The target was an ASCH domain-containing protein from Kribbella sp. VKM Ac-2566.

Target sequence: MSVHLAIMTEPYLSKVCTGEKYIESRLTKVNIAPFERASADDIVLFKRSGGAITAMALVEDTHFEYLSPREGPKSLAERYADGLGYEPGYLETKMQARFASLLWLREVRTVPKIALAKRGRQAWITVRPFAMHQSAPTSVGSPEMLF

Starting minibinder: VLSPRARAIREARRAARRLGGGPLGREREELFDALEIADAVMPYLPEELKALFRDLFRRNKARLAEVLAMQEAQ

Co-folded model of the target and the binder:
């Protein structure tokens, strides 16, 4: 199980919150998150660009596919039109995409605004799940970790 | 405005930059990201998810301590 931070713009964040958009999509030119890096039961936190986290959801299902330029994005948008909630003109900005990630959302809820420290430019961040690790060091811990 | 814990995480992150990069440095930065996100969302989570995020925070903090110790030993 992983947690994801997704940067959203309007009207798409509002559409997620109302249930009009129940499929979150990321169409990219390169192989980056969430392509083949998300699964059912993952958690998505939705943040406005330059703003706060205001919603969250669980992932019900995922679909990943390679896209041919122009025809691939057009075919995808037609097949999933009901859940994607694309505004007119959106797809034209994605005609050169080569990778598609679709995440079906469930249990969508709004949350009070949650401020985060300033972050980089990434539109999608996967927070790593707990990983298997070596035994903890036996030395005194890290004193500078006052949390 | 940051909570006291969020400030402590940010300060630890800043201090850890002196330890450099490499594979351990990349893991360190990912662990700090995970800790900052879990801390920020915890108060607003549904109760059924709070236990999960507390466990994620605890385990990631423990791994971070290991990564920092390994970098100090280099």
């Amino acid at each position: 199980m992983s947690v994801h931070l997704a940067i959203m713009t309007e009207p798409y964040l509002s559409k997620v919150c109302t249930g009009e958009k129940y499929i979150e999509s990321r169409l990219t030119k390169v192989n980056i998150a969430p392509f083949e890096r998300a699964s059912a039961d993952d958690i998505v936190l939705f943040k406005r660009s330059g703003g706060a986290i205001t919603a969250m959801a669980l992932v019900e299902d995922t679909h990943f596919e390679y896209l041919s330029p122009r025809e691939g994005p057009k075919s995808l948008a037609e097949r999933y039109a009901d859940g994607l909630g694309y505004e007119p003109g959106y797809l034209e900005t994605k005609m050169q995409a080569r990778f598609a990630s679709l995440l079906w959302l469930r249990e969508v809820r709004t949350v009070p605004k949650i401020a985060l420290a300033k972050r980089g430019r990434q539109a999608w961040i996967t927070v790593r799940p707990f990983a298997m690790h070596q035994s903890a060091p036996t030395s005194v811990g890290s004193p500078e970790m006052l949390f | 405005v940051l909570s006291p814990r969020a400030r402590a995480i940010r300060e630890a992150r800043r201090a850890a930059r002196r330890l450099g990069g490499g594979p351990l440095g990349r893991e360190r930065e990912e662990l700090f990201d995970a800790l900052e996100i879990a801390d920020a969302v915890m108060p607003y989570l549904p109760e059924e998810l709070k236990a999960l995020f507390r466990d994620l925070f605890r385990r990631n903090k423990a791994r971070l301590a290991e990564v920092l110790a390994m970098q100090e030993a280099q």

All structures and binding changes described here were predicted by computer, and none was measured experimentally.

Changing the binder from I to V at position 9 and A to Y at position 40 weakened predicted binding, so the starting design remained the baseline. In helix 1, I9 had rested against target F147, while A40 in helix 2 had grazed target I114, A115 and L116. The mutant could not be placed reliably, so a loosened contact at V9 and crowding by Y40 were only possible explanations.

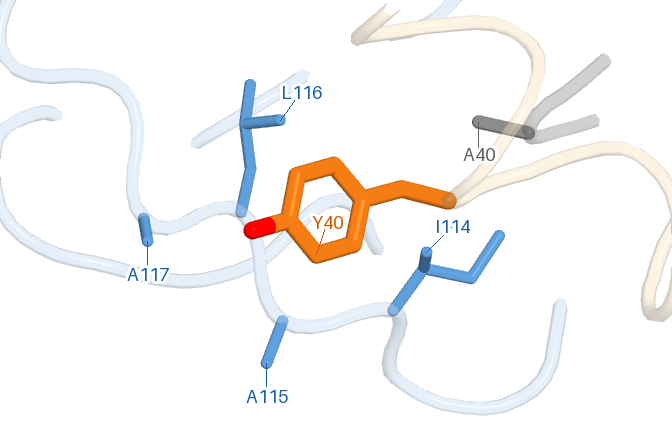
A to Y at position 40 near target I114, A115, L116 and A117, with the old side chain gray, the new one orange and target residues blue. The close-ups each come from a single predicted structure, whose polar contacts are dashed; the discussion ignores those that don't recur across predictions.

The single substitution of A to R at position 8, in helix 1, left predicted affinity about the same and was not kept. Arginine lay against target F147 as alanine had, but binder R5 lost its contact with that ring, perhaps offsetting any benefit of the longer side chain.

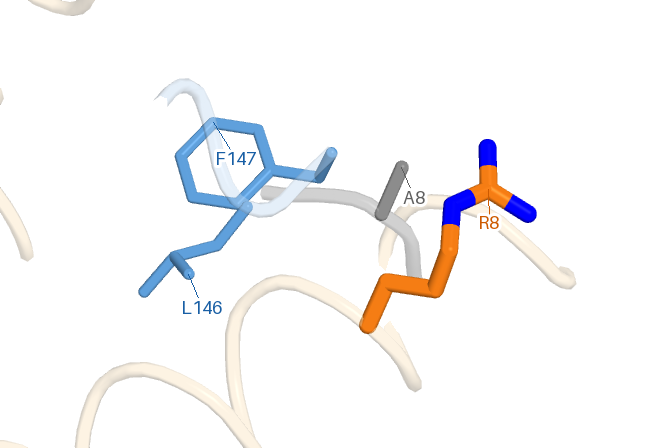
A to R at position 8, beside target L146 and F147.

Combining A to Y at position 8, D to Q at position 33 and R to F at position 59 made little difference to the calculation, and the baseline stood. In helix 3, F59 settled onto target F130, which arginine had only brushed. However, Y8 found no lasting partner, and Q33 in helix 2 gave up aspartate's salt bridge to target R119. The binder shifted, bringing its R13 against target R119 and taking its R5, I9 and L35 off target F147. Gains and losses may have cancelled.

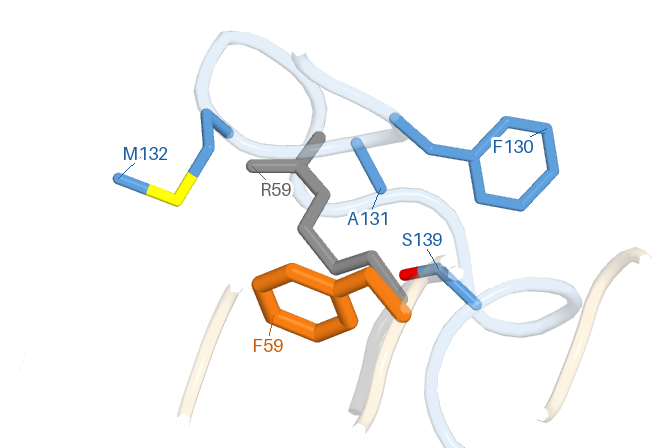
R to F at position 59 near target F130, A131 and M132, with the old binder laid onto the new pose.

A mutant with A to I at position 40 and N to A at position 60 was also computed to be neutral and was set aside. Despite its greater bulk, I40 still only skimmed target I114, A115 and L116. In helix 3, A60 lost asparagine's faint contact with target R128 and F130. Elsewhere, binder A8 reached target L146, while binder F57 left target F147.

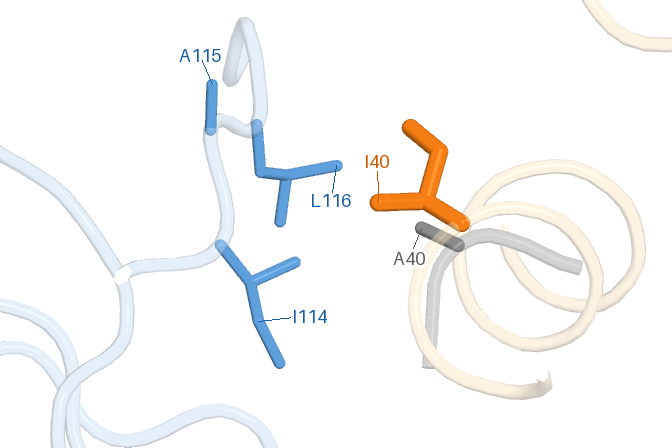
A to I at position 40, alongside target I114, A115 and L116.

The substitution of L to F at position 49 was expected to enhance affinity, and this mutant became the baseline. Leucine, early in helix 3, had leaned on target I43. Phenylalanine kept that contact and extended to target M56, L58 and R109, although binder V41 parted from target L45. The broad ring probably covered this largely nonpolar strand surface more fully than leucine could.

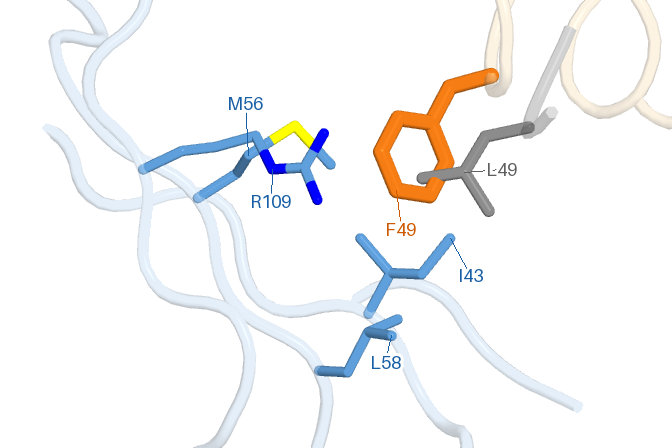
L to F at position 49, among target I43, M56, L58 and R109.

The calculation disfavored A to R at position 8 together with F to L at position 49 and F to Y at position 57, so the baseline kept F49. With leucine restored, the ring's contacts shrank to a light touch on target M56, and binder L68 also left target M145. In contrast, R8 hydrogen-bonded to the backbone of target L146, and Y57 in helix 3 pressed against target F147. Given the earlier single substitution at position 49, losing the ring was the likeliest cause.

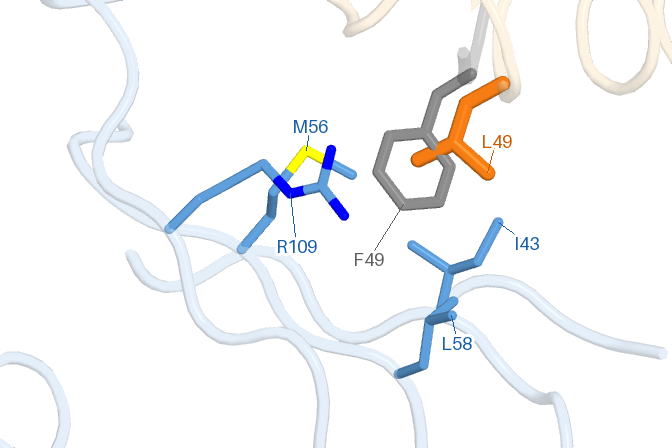
F to L at position 49, among target I43, M56, L58 and R109.

Predicted binding was weaker with A to S at position 34, P to D at position 46 and K to E at position 61, and none was retained. A34 in helix 2 had sat against target V127, and P46 in the following loop had lightly touched target M56 and R109. K61 in helix 3 had lain along target M145 and F147, hydrogen-bonding to the latter's backbone. Glutamate cannot donate such a bond, but without a dependable model of the complex, no one substitution could be blamed.

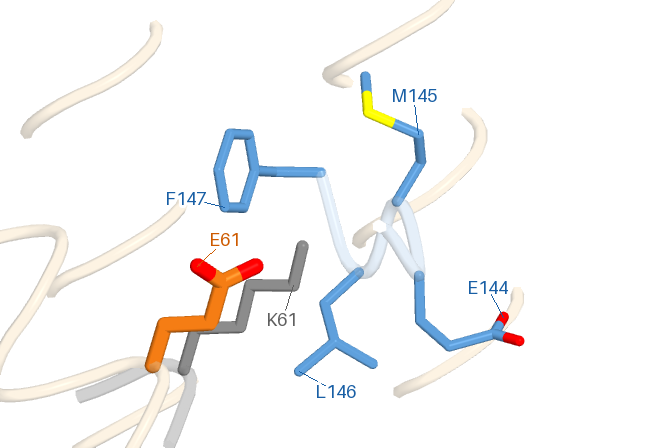
K to E at position 61, near target E144, M145, L146 and F147.

Pairing D to P at position 33 with A to L at position 69 was expected to reduce affinity, and the pair was dropped. In the baseline, D33 only grazed target I125, and A69, late in helix 3, had no consistent partner, so lost contacts explained little. The mutant had no clear binding orientation. Proline lacks the backbone NH that helices rely on and may have distorted helix 2.

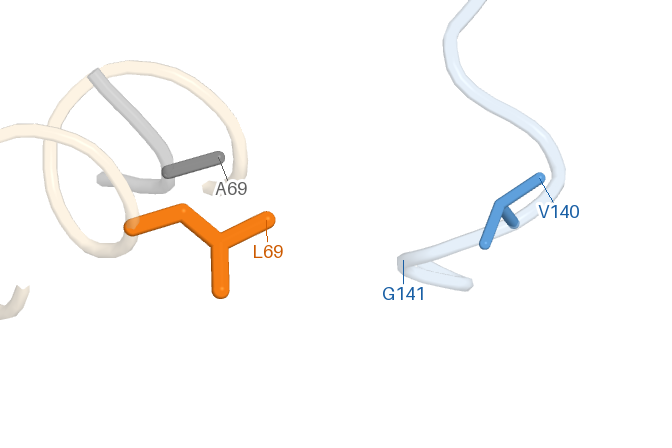
A to L at position 69, near target V140 and G141.

Tried alone on the baseline containing F49, A to R at position 8 again produced no appreciable change in predicted binding and was not adopted. This time arginine held no stable target contact, whereas alanine had met target F147. Binder V41 regained target L45, while binder L68 lost target M145.

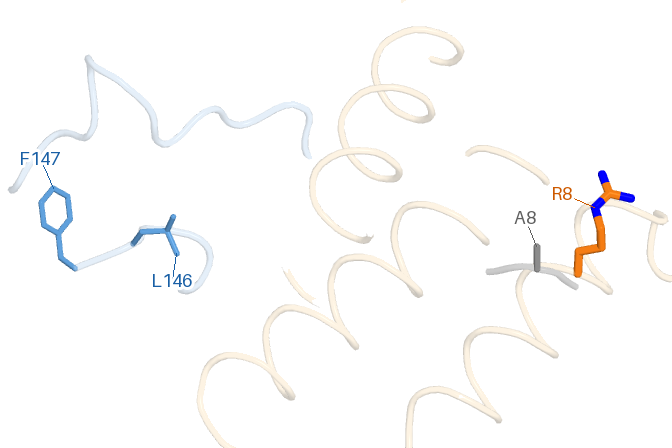
A to R at position 8, shown with target L146 and F147.

A mutant carrying D to S at position 33 and A to K at position 65 was disfavored by the calculation and discarded. D33 had made only its marginal contact with target I125, while A65 in helix 3 had rested on target M145. No trustworthy arrangement of the complex emerged, leaving the cause unresolved, though serine's modest helix propensity may have contributed.

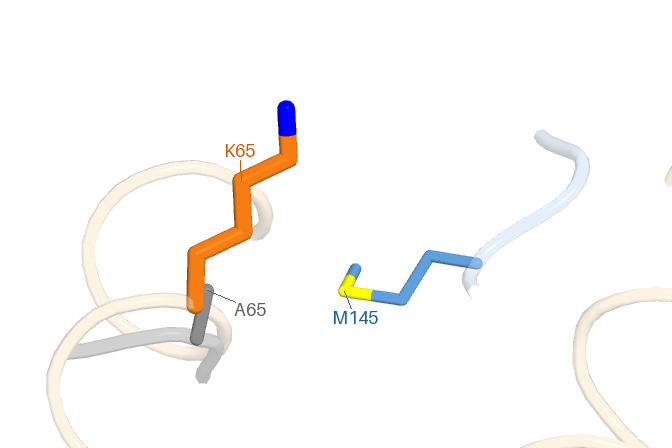
A to K at position 65, next to target M145.

With Y to M at position 44 and K to L at position 61, predicted affinity fell, and the baseline was unchanged. At the end of helix 2, M44 preserved tyrosine's contact with target I114 and added target P112. L61, however, lost both lysine's packing against target M145 and F147 and its backbone hydrogen bond. Binder A8, I9 and L35 also came away from target F147, suggesting that K61 had helped hold the target's tail in place.

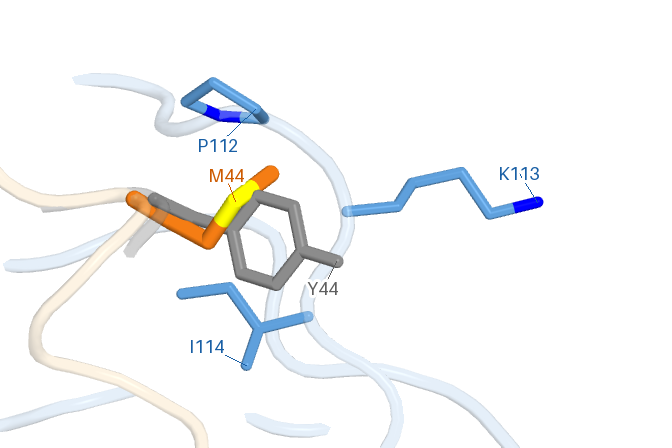
Y to M at position 44, beside target P112, K113 and I114.

Together, A to R at position 8, M to I at position 42 and A to K at position 65 made predicted binding much stronger, and all three entered the baseline. R8 kept alanine's contact with target F147, added target L146 and hydrogen-bonded to that leucine's backbone. K65 lay against target M145, as alanine had. Position 42 in helix 2 had no persistent target contact before or after, so any effect there was presumably indirect. Since R8 alone had been neutral and K65 had appeared in a disfavored mutant, the gain could be assigned only to the combination.

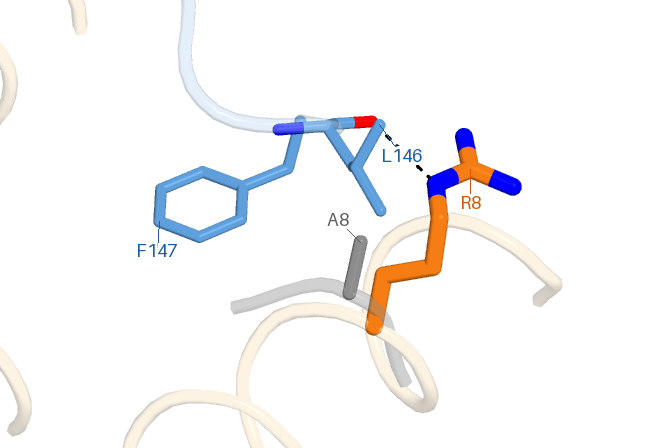
A to R at position 8, with target L146 and F147 drawn.

The calculation strongly favored A to V at position 38 with F to Y at position 57, and both were carried forward. In helix 2, valine reached target V127, where alanine had made no steady contact. Y57 turned a glancing touch on target F147 into close packing. Binder R59 gained target F130 and M132, and binder K61 added a hydrogen bond to the backbone of target M145. Binder R8 left target F147, and binder R17 no longer sat near the like charge of target R119. Slightly larger side chains plausibly filled gaps, though neither substitution was tested alone.

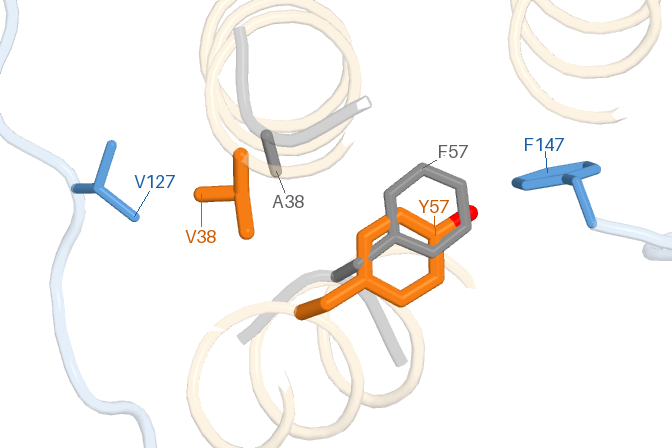
F to Y at position 57 and A to V at position 38, with target V127 and F147.

Introducing V to W at position 38, R to Y at position 58 and R to T at position 59 was expected to reduce affinity sharply, so the baseline stayed. W38 touched target V3 as well as V127, but its helix 2 neighbors L31, A34 and I37 lost target F130, V127 and L5, respectively, as though the large ring had wedged the surfaces apart. In helix 3, Y58 lost a slight contact with target M132. T59 still met target F130 but lacked arginine's hydrogen bond to its backbone and its reach to target P129 and M132.

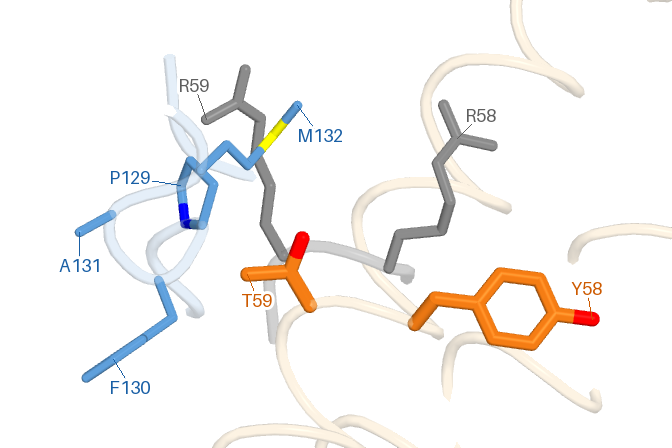
R to T at position 59 and R to Y at position 58, near target P129, F130, A131 and M132.

For R to F at position 5 plus L to F at position 35, predicted binding was far weaker, and neither was kept. R5 in helix 1 and L35 in helix 2 had both bordered target F147. F5 merely brushed target M145, and F35 had no regular partner. Binder Y57 also lost target F147, and the hydrogen bonds from binder R8 and K61 to target L146 and M145 disappeared. The space around the target's tail apparently did not accommodate this pair of rigid rings.

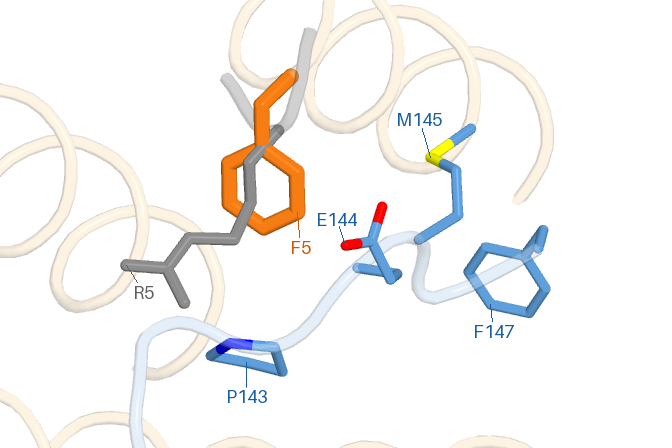
R to F at position 5, near target P143, E144, M145 and F147.

The mutant with L to K at position 35, F to L at position 53 and E to F at position 66 was heavily disfavored by the calculation and was rejected. L35 had contacted target F147. In helix 3, F53 had covered target V3 and I43, and E66 had hydrogen-bonded to target H133. The mutant's placement was too uncertain to interpret, but a charge in a nonpolar cluster, a smaller side chain on the strands and a lost hydrogen bond were all plausible costs.

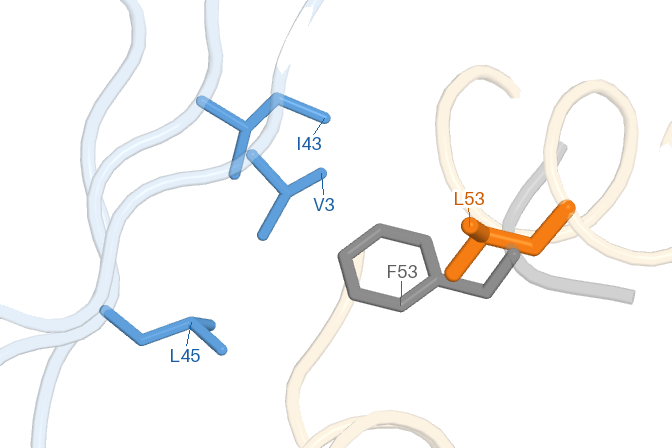
F to L at position 53 near target V3, I43 and L45, with the mutant laid onto the earlier design's pose.

The best design was therefore the baseline containing R8, V38, I42, F49, Y57 and K65. Its interface was modelled with confidence, and its predicted binding was far stronger than that of the starting design.

Best design: VLSPRARRIREARRAARRLGGGPLGREREELFDALEIVDAVIPYLPEEFKALFRDLYRRNKARLKEVLAMQEAQ

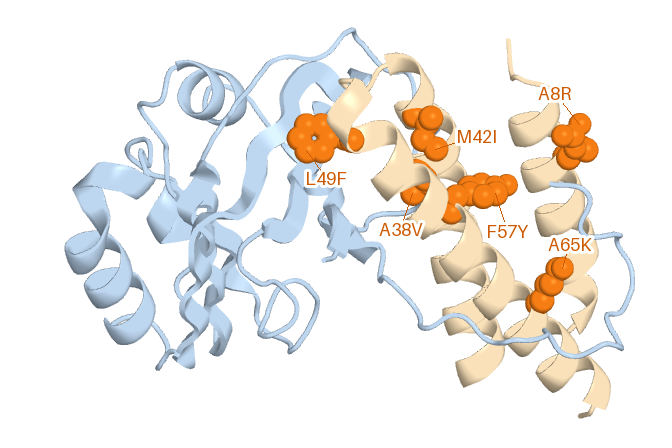
The whole final complex, with the target pale blue, the binder pale orange and side chains that differ from the start as orange spheres.

Overall, the predictions favored a binder that covered the target's strands with well-fitted nonpolar side chains. The clearest evidence was for phenylalanine at binder position 49, against target I43, M56 and L58, with binder F53 nearby on target V3 and I43. Along helix 2, small A34 and V38 met target V127, while aliphatic I37 and V41 reached target L5 and L45. Acidic binder E48 added a salt bridge to target R109.

The favored designs also enclosed the target's terminal F147 with binder R5, I9, L35, Y57 and K61. Long, basic side chains at binder positions 8, 59 and 61 seemed suited to the target's loops, where they could both pack and donate hydrogen bonds to the backbone. The substitutions to avoid, each seen only in combination, were tryptophan at position 38, proline or serine at 33, phenylalanine or lysine at 35, and those that removed the contacts of binder R5, F49, F53, R59 or K61.